Designing a nanobody against TrmB

The target is the transcriptional regulator TrmB from Metallosphaera: MDQITQTNYNTADRVAAKLVRCIYGLSPTTTEVLWRLWTSEKPITVEELIPLIGVPKVSLSLSLKRLYELGLVERRQRRSGTIKRGKGRFQFEYYVNKSKLLERFWNDMEEAYRKLTVDLAINRD

The starting nanobody, numbered sequentially rather than by an antibody scheme, is: QLQLVESGGGLVQAGGSMRLSCAASRNIEDDTVGWHRQAPGKQRELVAKIFGEDTNYADSVKGRFTISRDNTKNTVYLQMNSLKVEDTAVYYCAAFDFSSLRDYWGQGTQVTVSS

A model of the two together, with the target as the first chain:
Amino acid sequence: MDQITQTNYNTADRVAAKLVRCIYGLSPTTTEVLWRLWTSEKPITVEELIPLIGVPKVSLSLSLKRLYELGLVERRQRRSGTIKRGKGRFQFEYYVNKSKLLERFWNDMEEAYRKLTVDLAINRD
Amino acid sequence: QLQLVESGGGLVQAGGSMRLSCAASRNIEDDTVGWHRQAPGKQRELVAKIFGEDTNYADSVKGRFTISRDNTKNTVYLQMNSLKVEDTAVYYCAAFDFSSLRDYWGQGTQVTVSS
Repeated sequence: MDQITQTNYNTADRVAAKLVRCIYGLSPTTTEVLWRLWTSEKPITVEELIPLIGVPKVSLSLSLKRLYELGLVERRQRRSGTIKRGKGRFQFEYYVNKSKLLERFWNDMEEAYRKLTVDLAINRD
Repeated sequence: QLQLVESGGGLVQAGGSMRLSCAASRNIEDDTVGWHRQAPGKQRELVAKIFGEDTNYADSVKGRFTISRDNTKNTVYLQMNSLKVEDTAVYYCAAFDFSSLRDYWGQGTQVTVSS
């Protein structure tokens, strides 16, 4: 019983992860970034994500920008010990508000399901 | 609970080719899977990774190595061509499992490129 329950839970999580990628049109890299932020207990900078994700910094920055613009992740300026003059030599650190993200996923998945059901019914001949 | 088993390593002469295989204990179509390597005295580095149709390669192997996947066999491959002595390392298969949100690693396979 416990093994079956554990297996079913992992299967459901896998389907959910795939749906999130599809619903938001996320690239594979951006999808991994989202879930790595999800598992992290602390906000993470681009520099700290580089060794974890293993892609060029530019690509990683674009993934983080995409996630932020979609409202899937949060960010804040990290307080650096290094003082910066002039234009913003600051690092953003990124994090996930899990309850907010779960509510967002649920609402968007429910809407996607409704749209698909209506479209299939309309297109059925 | 995801198990990864590497195979295909061994001794090869410089300029030669070798294919590594990473067999997974379940379907990995929707996971990030990659090959890492660690040469003696060096840090482990990502060599190639695949997720969906997207691939990424370290600059040192671009044009020489190709990562691919056969989902019917739950297997990821690393085709290594034009091998150099610098490619000598233990090669590890690793996956980020999106259902558990954890990394899983194989035990590694030695690749030795002789001049």

None of these binders has been made or tested, and all structures and binding effects are predictions.

Were the binder to carry Asp30Thr and Asp54Ile, how would it fare relative to the starting design? It is predicted to bind far worse, so the starting design stays as the current lead. Binder Asp30, in CDR1, forms salt bridges with target Lys18 and Arg21, while Asp54, in CDR2, rests against target Pro28. The variant has no reliably predicted binding position. Neutral threonine cannot keep the salt bridges, but this pair alone does not show which mutation does the harm.

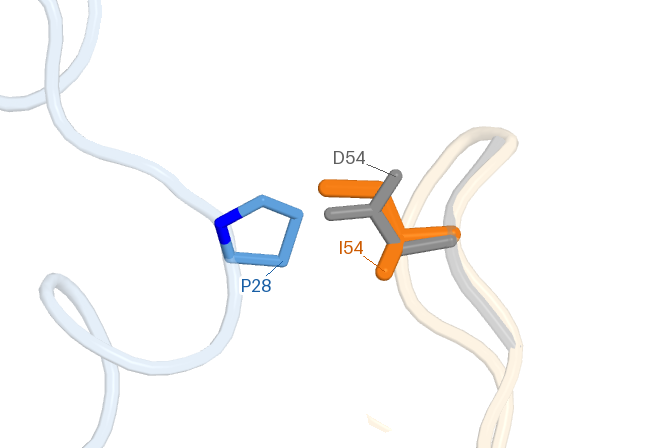
Asp54Ile near target Pro28, overlaid on the starting pose, with the old side chain gray, the new one orange and the target blue. Dashes in these pictures mark polar contacts in a single prediction; a bond that most other predictions lack is treated as absent in the text.

Do Asp30Thr and Leu101Ile together strengthen binding to the target? No, predicted binding gets much weaker, and neither is kept. Binder Leu101, in CDR3, lies against target Trp35, Trp38 and Thr39, a largely aromatic patch suited to a hydrophobic side chain. The variant alters both this contact and the charge at position 30, and it cannot be placed on the target with confidence.

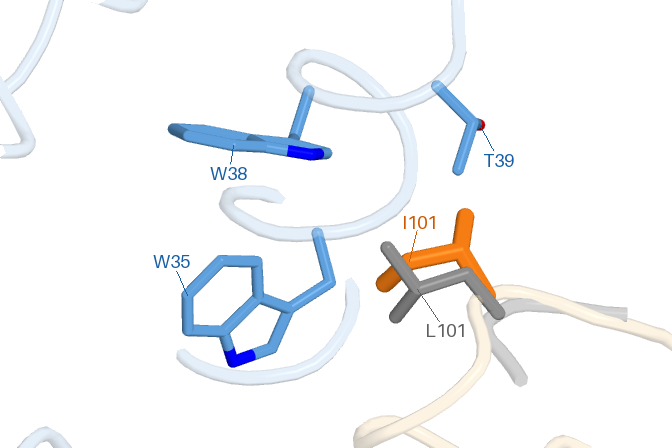
Leu101Ile, overlaid on the starting pose, beside target Trp35, Trp38 and Thr39.

Does Asp54Ile alone improve complementarity at the interface? No, modelled binding worsens sharply, and the mutation is dropped. Trading a charge for a hydrophobic group next to target Pro28 looks reasonable, yet it is enough to leave the binding position uncertain. Aspartate often supports tight turns, so isoleucine may distort CDR2, though the contacts do not establish this.

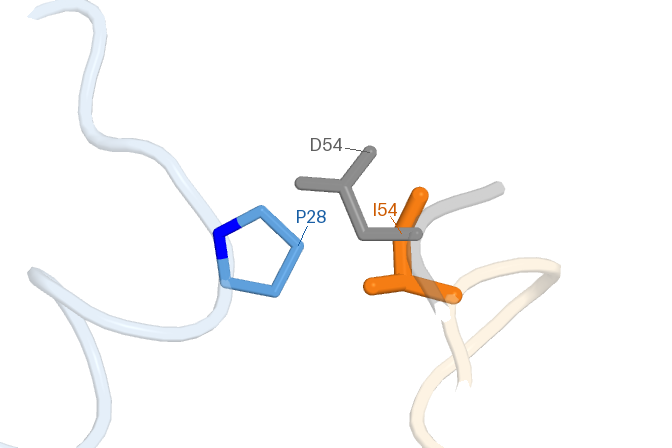
Asp54Ile on the binder, next to target Pro28.

Compare the variant carrying Phe96Tyr and Ser99Trp with the current lead: which binds more tightly? The current lead is predicted to, by a wide margin. In its CDR3, Phe96 sits against target Glu32, Trp35 and Arg36, and Ser99 touches target Asp13 and Arg14. No dependable complex emerges for the variant. The added hydroxyl or the bulky indole could crowd the interface, but their effects cannot be separated.

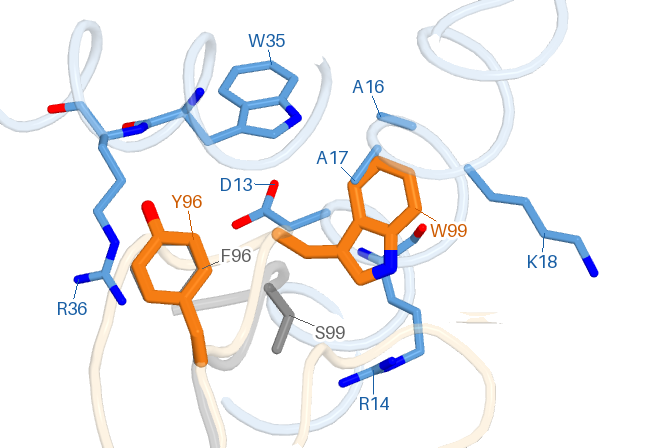
Phe96Tyr and Ser99Trp, overlaid on the starting pose, with target residues including Asp13, Arg14, Trp35 and Arg36.

How would the binder fare with only Leu101Ile? It is expected to bind far worse than the current lead, so leucine stays. Even this change between isomers leaves no convincing bound arrangement. Isoleucine branches closer to the backbone, which may spoil the fit against target Trp35, Trp38 and Thr39 or change the course of the loop. Hydrophobicity alone seems insufficient here.

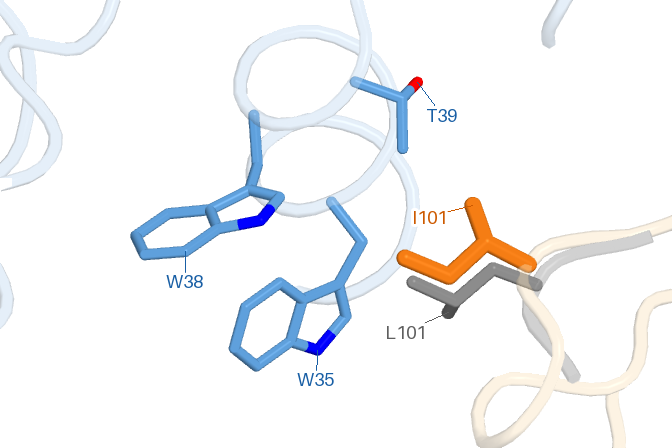
Leu101Ile on the binder, with target Trp35, Trp38 and Thr39.

Does Asp97Lys strengthen the binder's hold on the target? No, binding is computed to get weaker, and aspartate is retained. Neither side chain at this CDR3 position makes a lasting contact with the target. Binder Arg26 is no longer close to the like charge of target Arg14, which should help if anything, so the contacts do not explain the loss. The charge reversal may act indirectly through the shape of the loop.

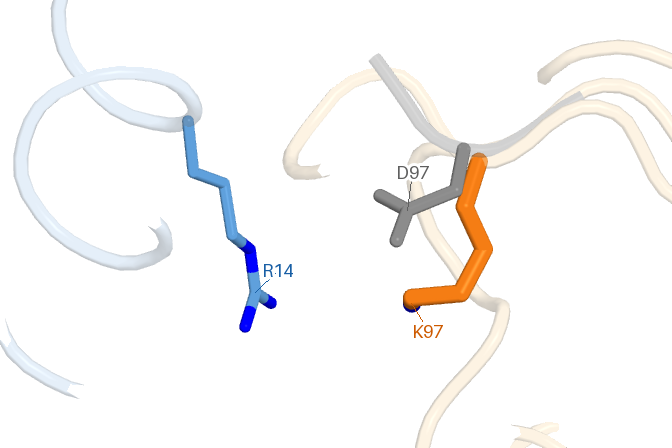
Asp97Lys on the binder, shown with target Arg14.

Does Phe51Val make the two surfaces more complementary? Yes, predicted binding improves, and this variant becomes the current lead. Phe51, in the binder's CDR2, touches target Arg21, Pro28 and Thr31, whereas valine reaches only Pro28. Other binder residues gain, however: Thr32 hydrogen bonds to target Glu32, Glu53 meets target Pro28, and Asp54 hydrogen bonds to the backbone of target Thr29. The smaller side chain plausibly lets its neighbors settle closer.

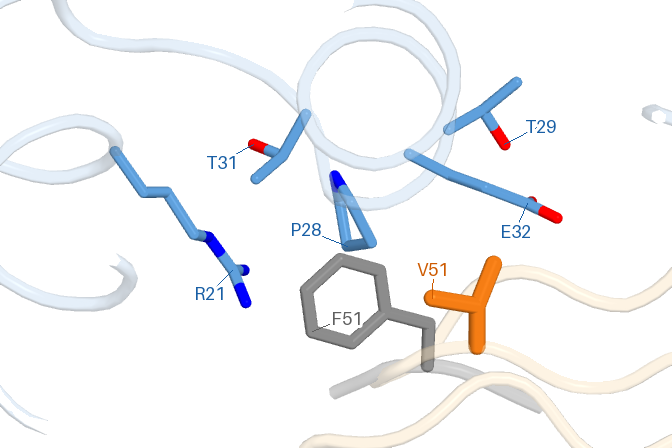
Phe51Val with target Arg21, Pro28, Thr29, Thr31 and Glu32.

Set a variant with Thr32Ser and Leu101Phe beside the current lead: which holds the target more tightly? The variant is predicted to, and both mutations are carried forward. In the binder's CDR1, Ser32 keeps threonine's hydrogen bond and packing with target Glu32. Phe101 meets the same target Trp35, Trp38 and Thr39 as leucine, and its ring may suit the tryptophans better. Binder Lys49 also gains a hydrogen bond to the backbone of target Leu52, while framework Leu46 loses touch with target Gly54. Neither mutation can take the credit alone.

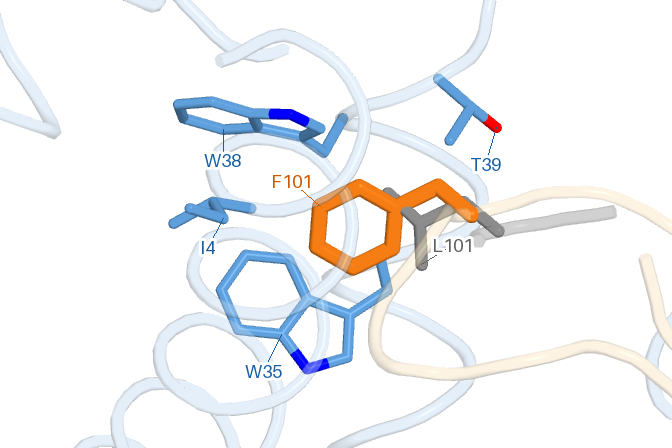
Leu101Phe with target Ile4, Trp35, Trp38 and Thr39.

Were the binder to carry Ser99Asp, how would it compare with the current lead? It is predicted to bind better, and it takes over as the lead. Binder Ser99 lies against target Asn10, Asp13 and Arg14, whereas aspartate forms a salt bridge with target Lys18. The binder shifts, so that its Asp30 gives up Lys18 and its Arg26 leaves the like charge of target Arg14. Binder Phe98 now reaches target Pro28, and Phe101 lies against target Arg14 and hydrogen bonds to it through its own backbone. The gain probably reflects both the new charge pair and this reseating.

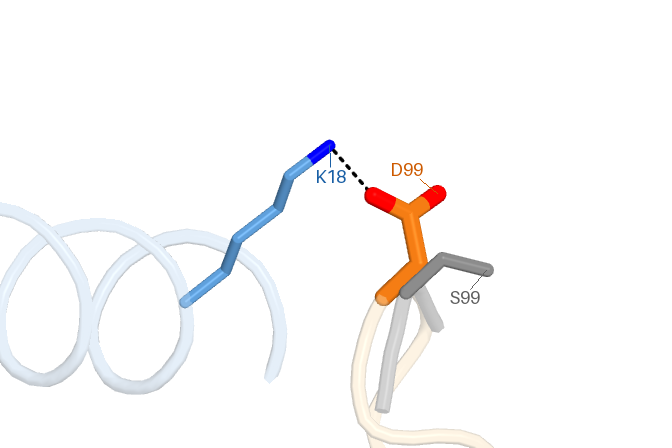
Ser99Asp and target Lys18, with the unmutated binder overlaid on the variant's pose.

Do Asn56Phe and Phe101Ser strengthen binding? No, it is expected to become much weaker, and both are discarded. In the binder's CDR2, Phe56 adds target Thr29 and Pro56 to asparagine's contact with Val55. But the lead's Phe101 now nestles among target Arg14, Ala17, Lys18, Arg21, Thr31 and Trp35, whereas serine touches only Thr39. The binder moves, and its Asp99 loses target Lys18, although its Asp30 and Asp31 pair with target Lys18 and Arg14, respectively. Losing the ring is the likelier cause, but the mutations are not separated here.

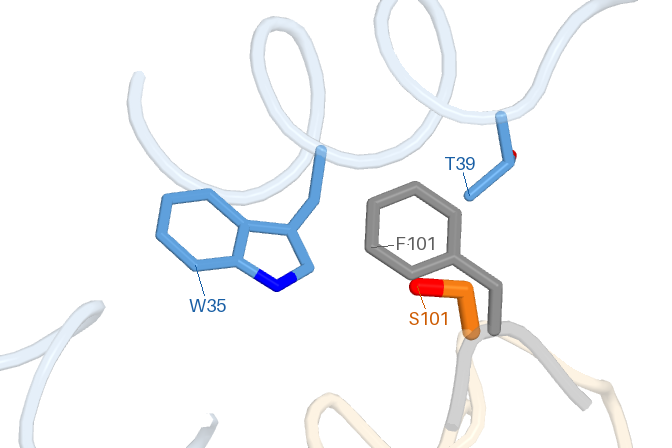
Phe101Ser with target Trp35 and Thr39, the unmutated binder overlaid on the variant's pose.

Does Phe96Asn improve the fit at the interface? No, computed binding worsens greatly, so phenylalanine stays. The ring of binder Phe96 presses against target Glu32 and Trp35, and with asparagine the complex is no longer reliably predicted. A small polar amide probably cannot replace the broad nonpolar face offered to the tryptophan.

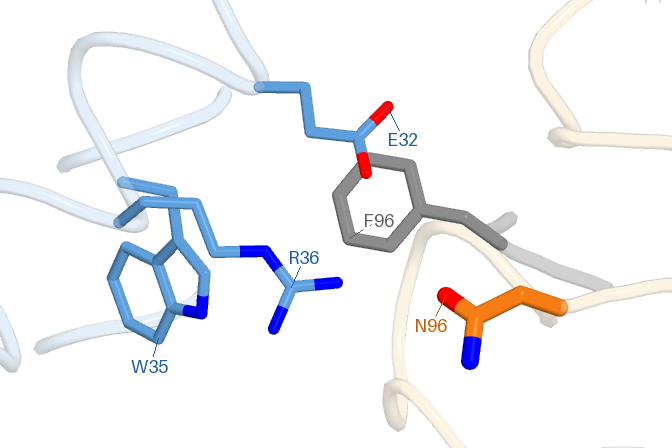
Phe96Asn with target Glu32, Trp35 and Arg36.

Between the Phe101Tyr variant and the current lead, which binds more tightly? The prediction favors the current lead, which is kept. Tyrosine preserves the backbone hydrogen bond to target Arg14 and most of the packing, and adds a hydrogen bond to the backbone of target Ala17, but it loses contact with target Arg21. Accommodating the hydroxyl and stripping away its water may cost more than the new bond returns.

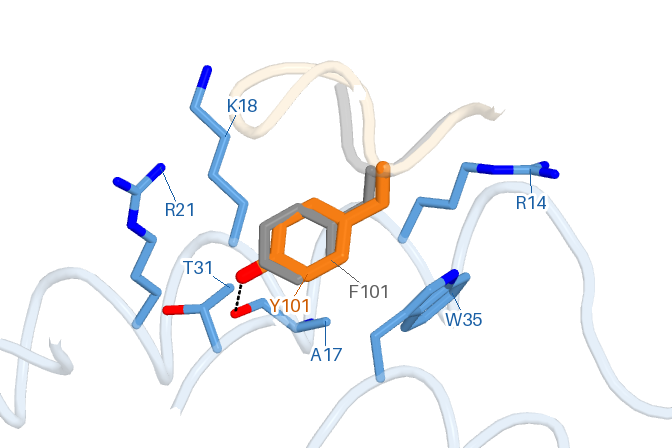
Phe101Tyr among target Arg14, Ala17, Lys18, Arg21, Thr31 and Trp35.

How would a binder with Asp99Pro and Arg102Tyr fare against the target? It is computed to bind far worse than the current lead, and the pair is dropped. Pro99 touches target Arg14 in place of the salt bridge to Lys18. Binder Arg102, also in CDR3, lies against target Arg14 despite their like charges, while Tyr102 finds no stable partner. The binder shifts: its Asp30 and Asp31 gain salt bridges, but Phe98 leaves target Pro28 and Thr31, and Phe101 loses its backbone hydrogen bond. Proline removes a charge and constrains the backbone, which could explain this, though the pair cannot prove it.

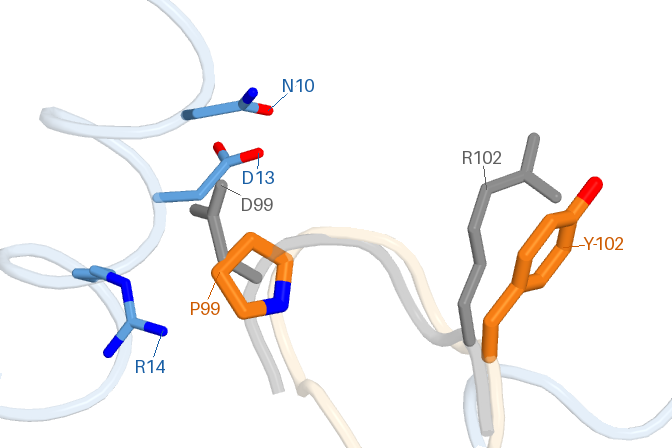
Asp99Pro and Arg102Tyr with target Asn10, Asp13 and Arg14, the unmutated binder overlaid on the variant's pose.

Does Phe101Ile tighten binding to the target? No, modelled binding is much weaker, and Phe101 remains. Isoleucine keeps target Ala17 and Trp35 and picks up Trp38 and Thr39, but gives up Arg14, Lys18, Arg21 and Thr31, along with the backbone hydrogen bond. Binder Lys49 also ends up near the like charge of target Arg36. As when it replaces leucine, isoleucine seems to have an unsuitable shape for this position.

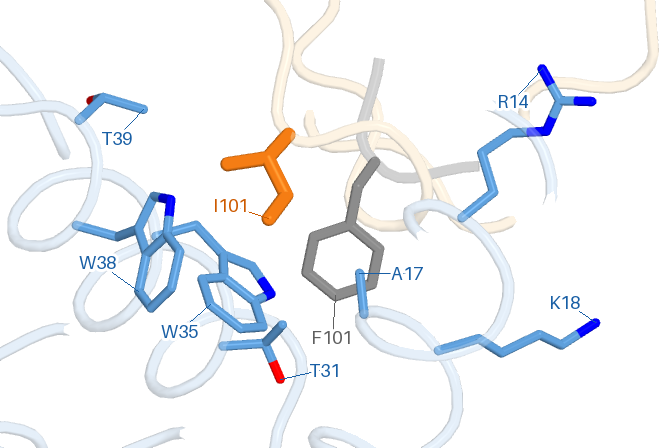
Phe101Ile with target residues including Arg14, Ala17, Trp35, Trp38 and Thr39.

Do Asp99Ser and Phe101Ile together improve complementarity? No, predicted binding is far worse, and the current lead stands. The binder changes position, with Ser99 touching target Arg14 instead of pairing with Lys18, and Ile101 reaching only target Trp35 and Trp38. Restoring the original serine thus fails to rescue isoleucine, which suggests that its poor showing does not stem from a conflict with Asp99.

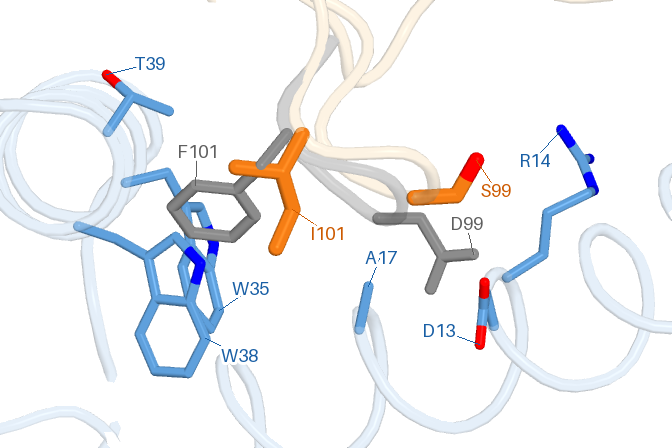
Asp99Ser and Phe101Ile with target residues including Arg14, Trp35 and Trp38, the unmutated binder overlaid on the variant's pose.

Compare Arg102Tyr alone with the current lead: which binds more tightly? Neither, as they are predicted to be about equivalent, and arginine stays. Tyrosine still lies against target Arg14 and removes the like-charge pairing, so that repulsion apparently costs little. This also points to Asp99Pro as the main source of harm when the two are combined.

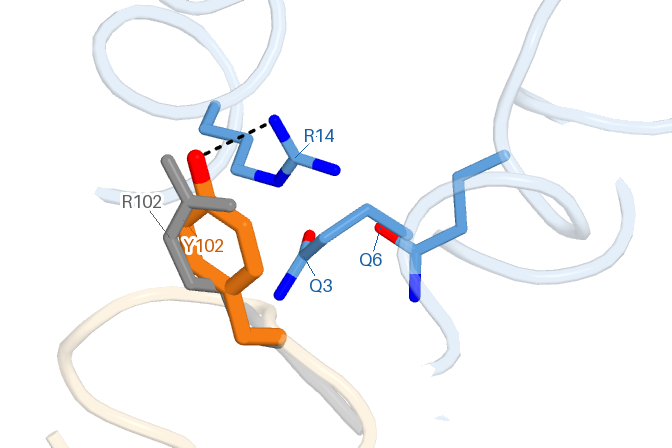
Arg102Tyr with target Gln3, Gln6 and Arg14.

Were the binder to carry Asp103Pro, how would it fare relative to the current lead? It is expected to bind far worse, and the mutation is not adopted. Binder Asp103, near the end of CDR3, forms a salt bridge with target Arg36, and the proline variant has no trustworthy placement on the target. The lost charge, a distorted backbone or both may be responsible.

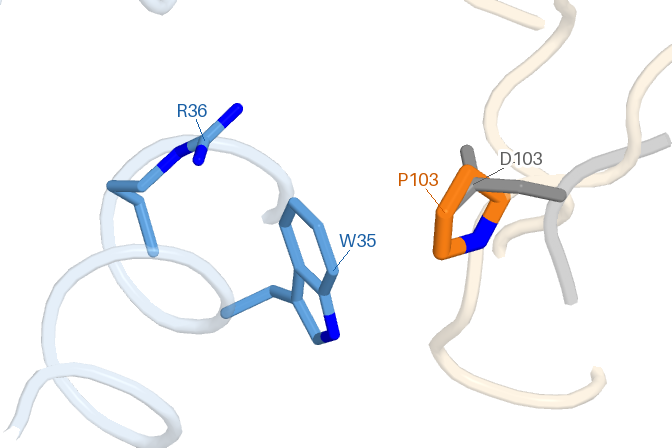
Asp103Pro with target Trp35 and Arg36.

The best design overall carries Thr32Ser, Phe51Val, Ser99Asp and Leu101Phe. Its interface is modelled with confidence, and it is predicted to bind far better than the starting nanobody.

Its sequence is: QLQLVESGGGLVQAGGSMRLSCAASRNIEDDSVGWHRQAPGKQRELVAKIVGEDTNYADSVKGRFTISRDNTKNTVYLQMNSLKVEDTAVYYCAAFDFDSFRDYWGQGTQVTVSS

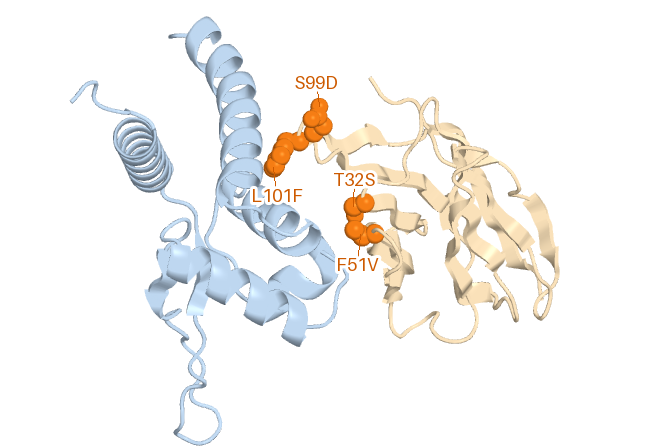
The whole final complex, with the target pale blue, the binder pale orange and the side chains that differ from the start as orange spheres.

For this target, the predictions favor a CDR3 that combines aromatic packing with well-placed acids. Binder Phe96 covers target Glu32 and Trp35, Phe98 covers target Pro28, Thr31 and Glu32, and Phe101 fits between target Trp35 and the helix bearing Arg14 and Lys18. Binder Asp99 and Asp103 pair with target Lys18 and Arg36, respectively. Outside CDR3, the favored design has a compact valine at position 51 against target Pro28, while a small hydroxyl side chain at 32 and the positive charge of Lys49 both engage target Glu32. Binder position 102 accepts either arginine or tyrosine.

The predictions argue against isoleucine or tyrosine at binder position 101, and probably serine too. They also disfavor asparagine at 96, proline at 103 and probably at 99, and, at least in the starting design, isoleucine at 54 or lysine at 97. What they seem to reward is a side chain whose shape lets the surrounding loops sit well, more than extra bulk or an extra hydrogen bond.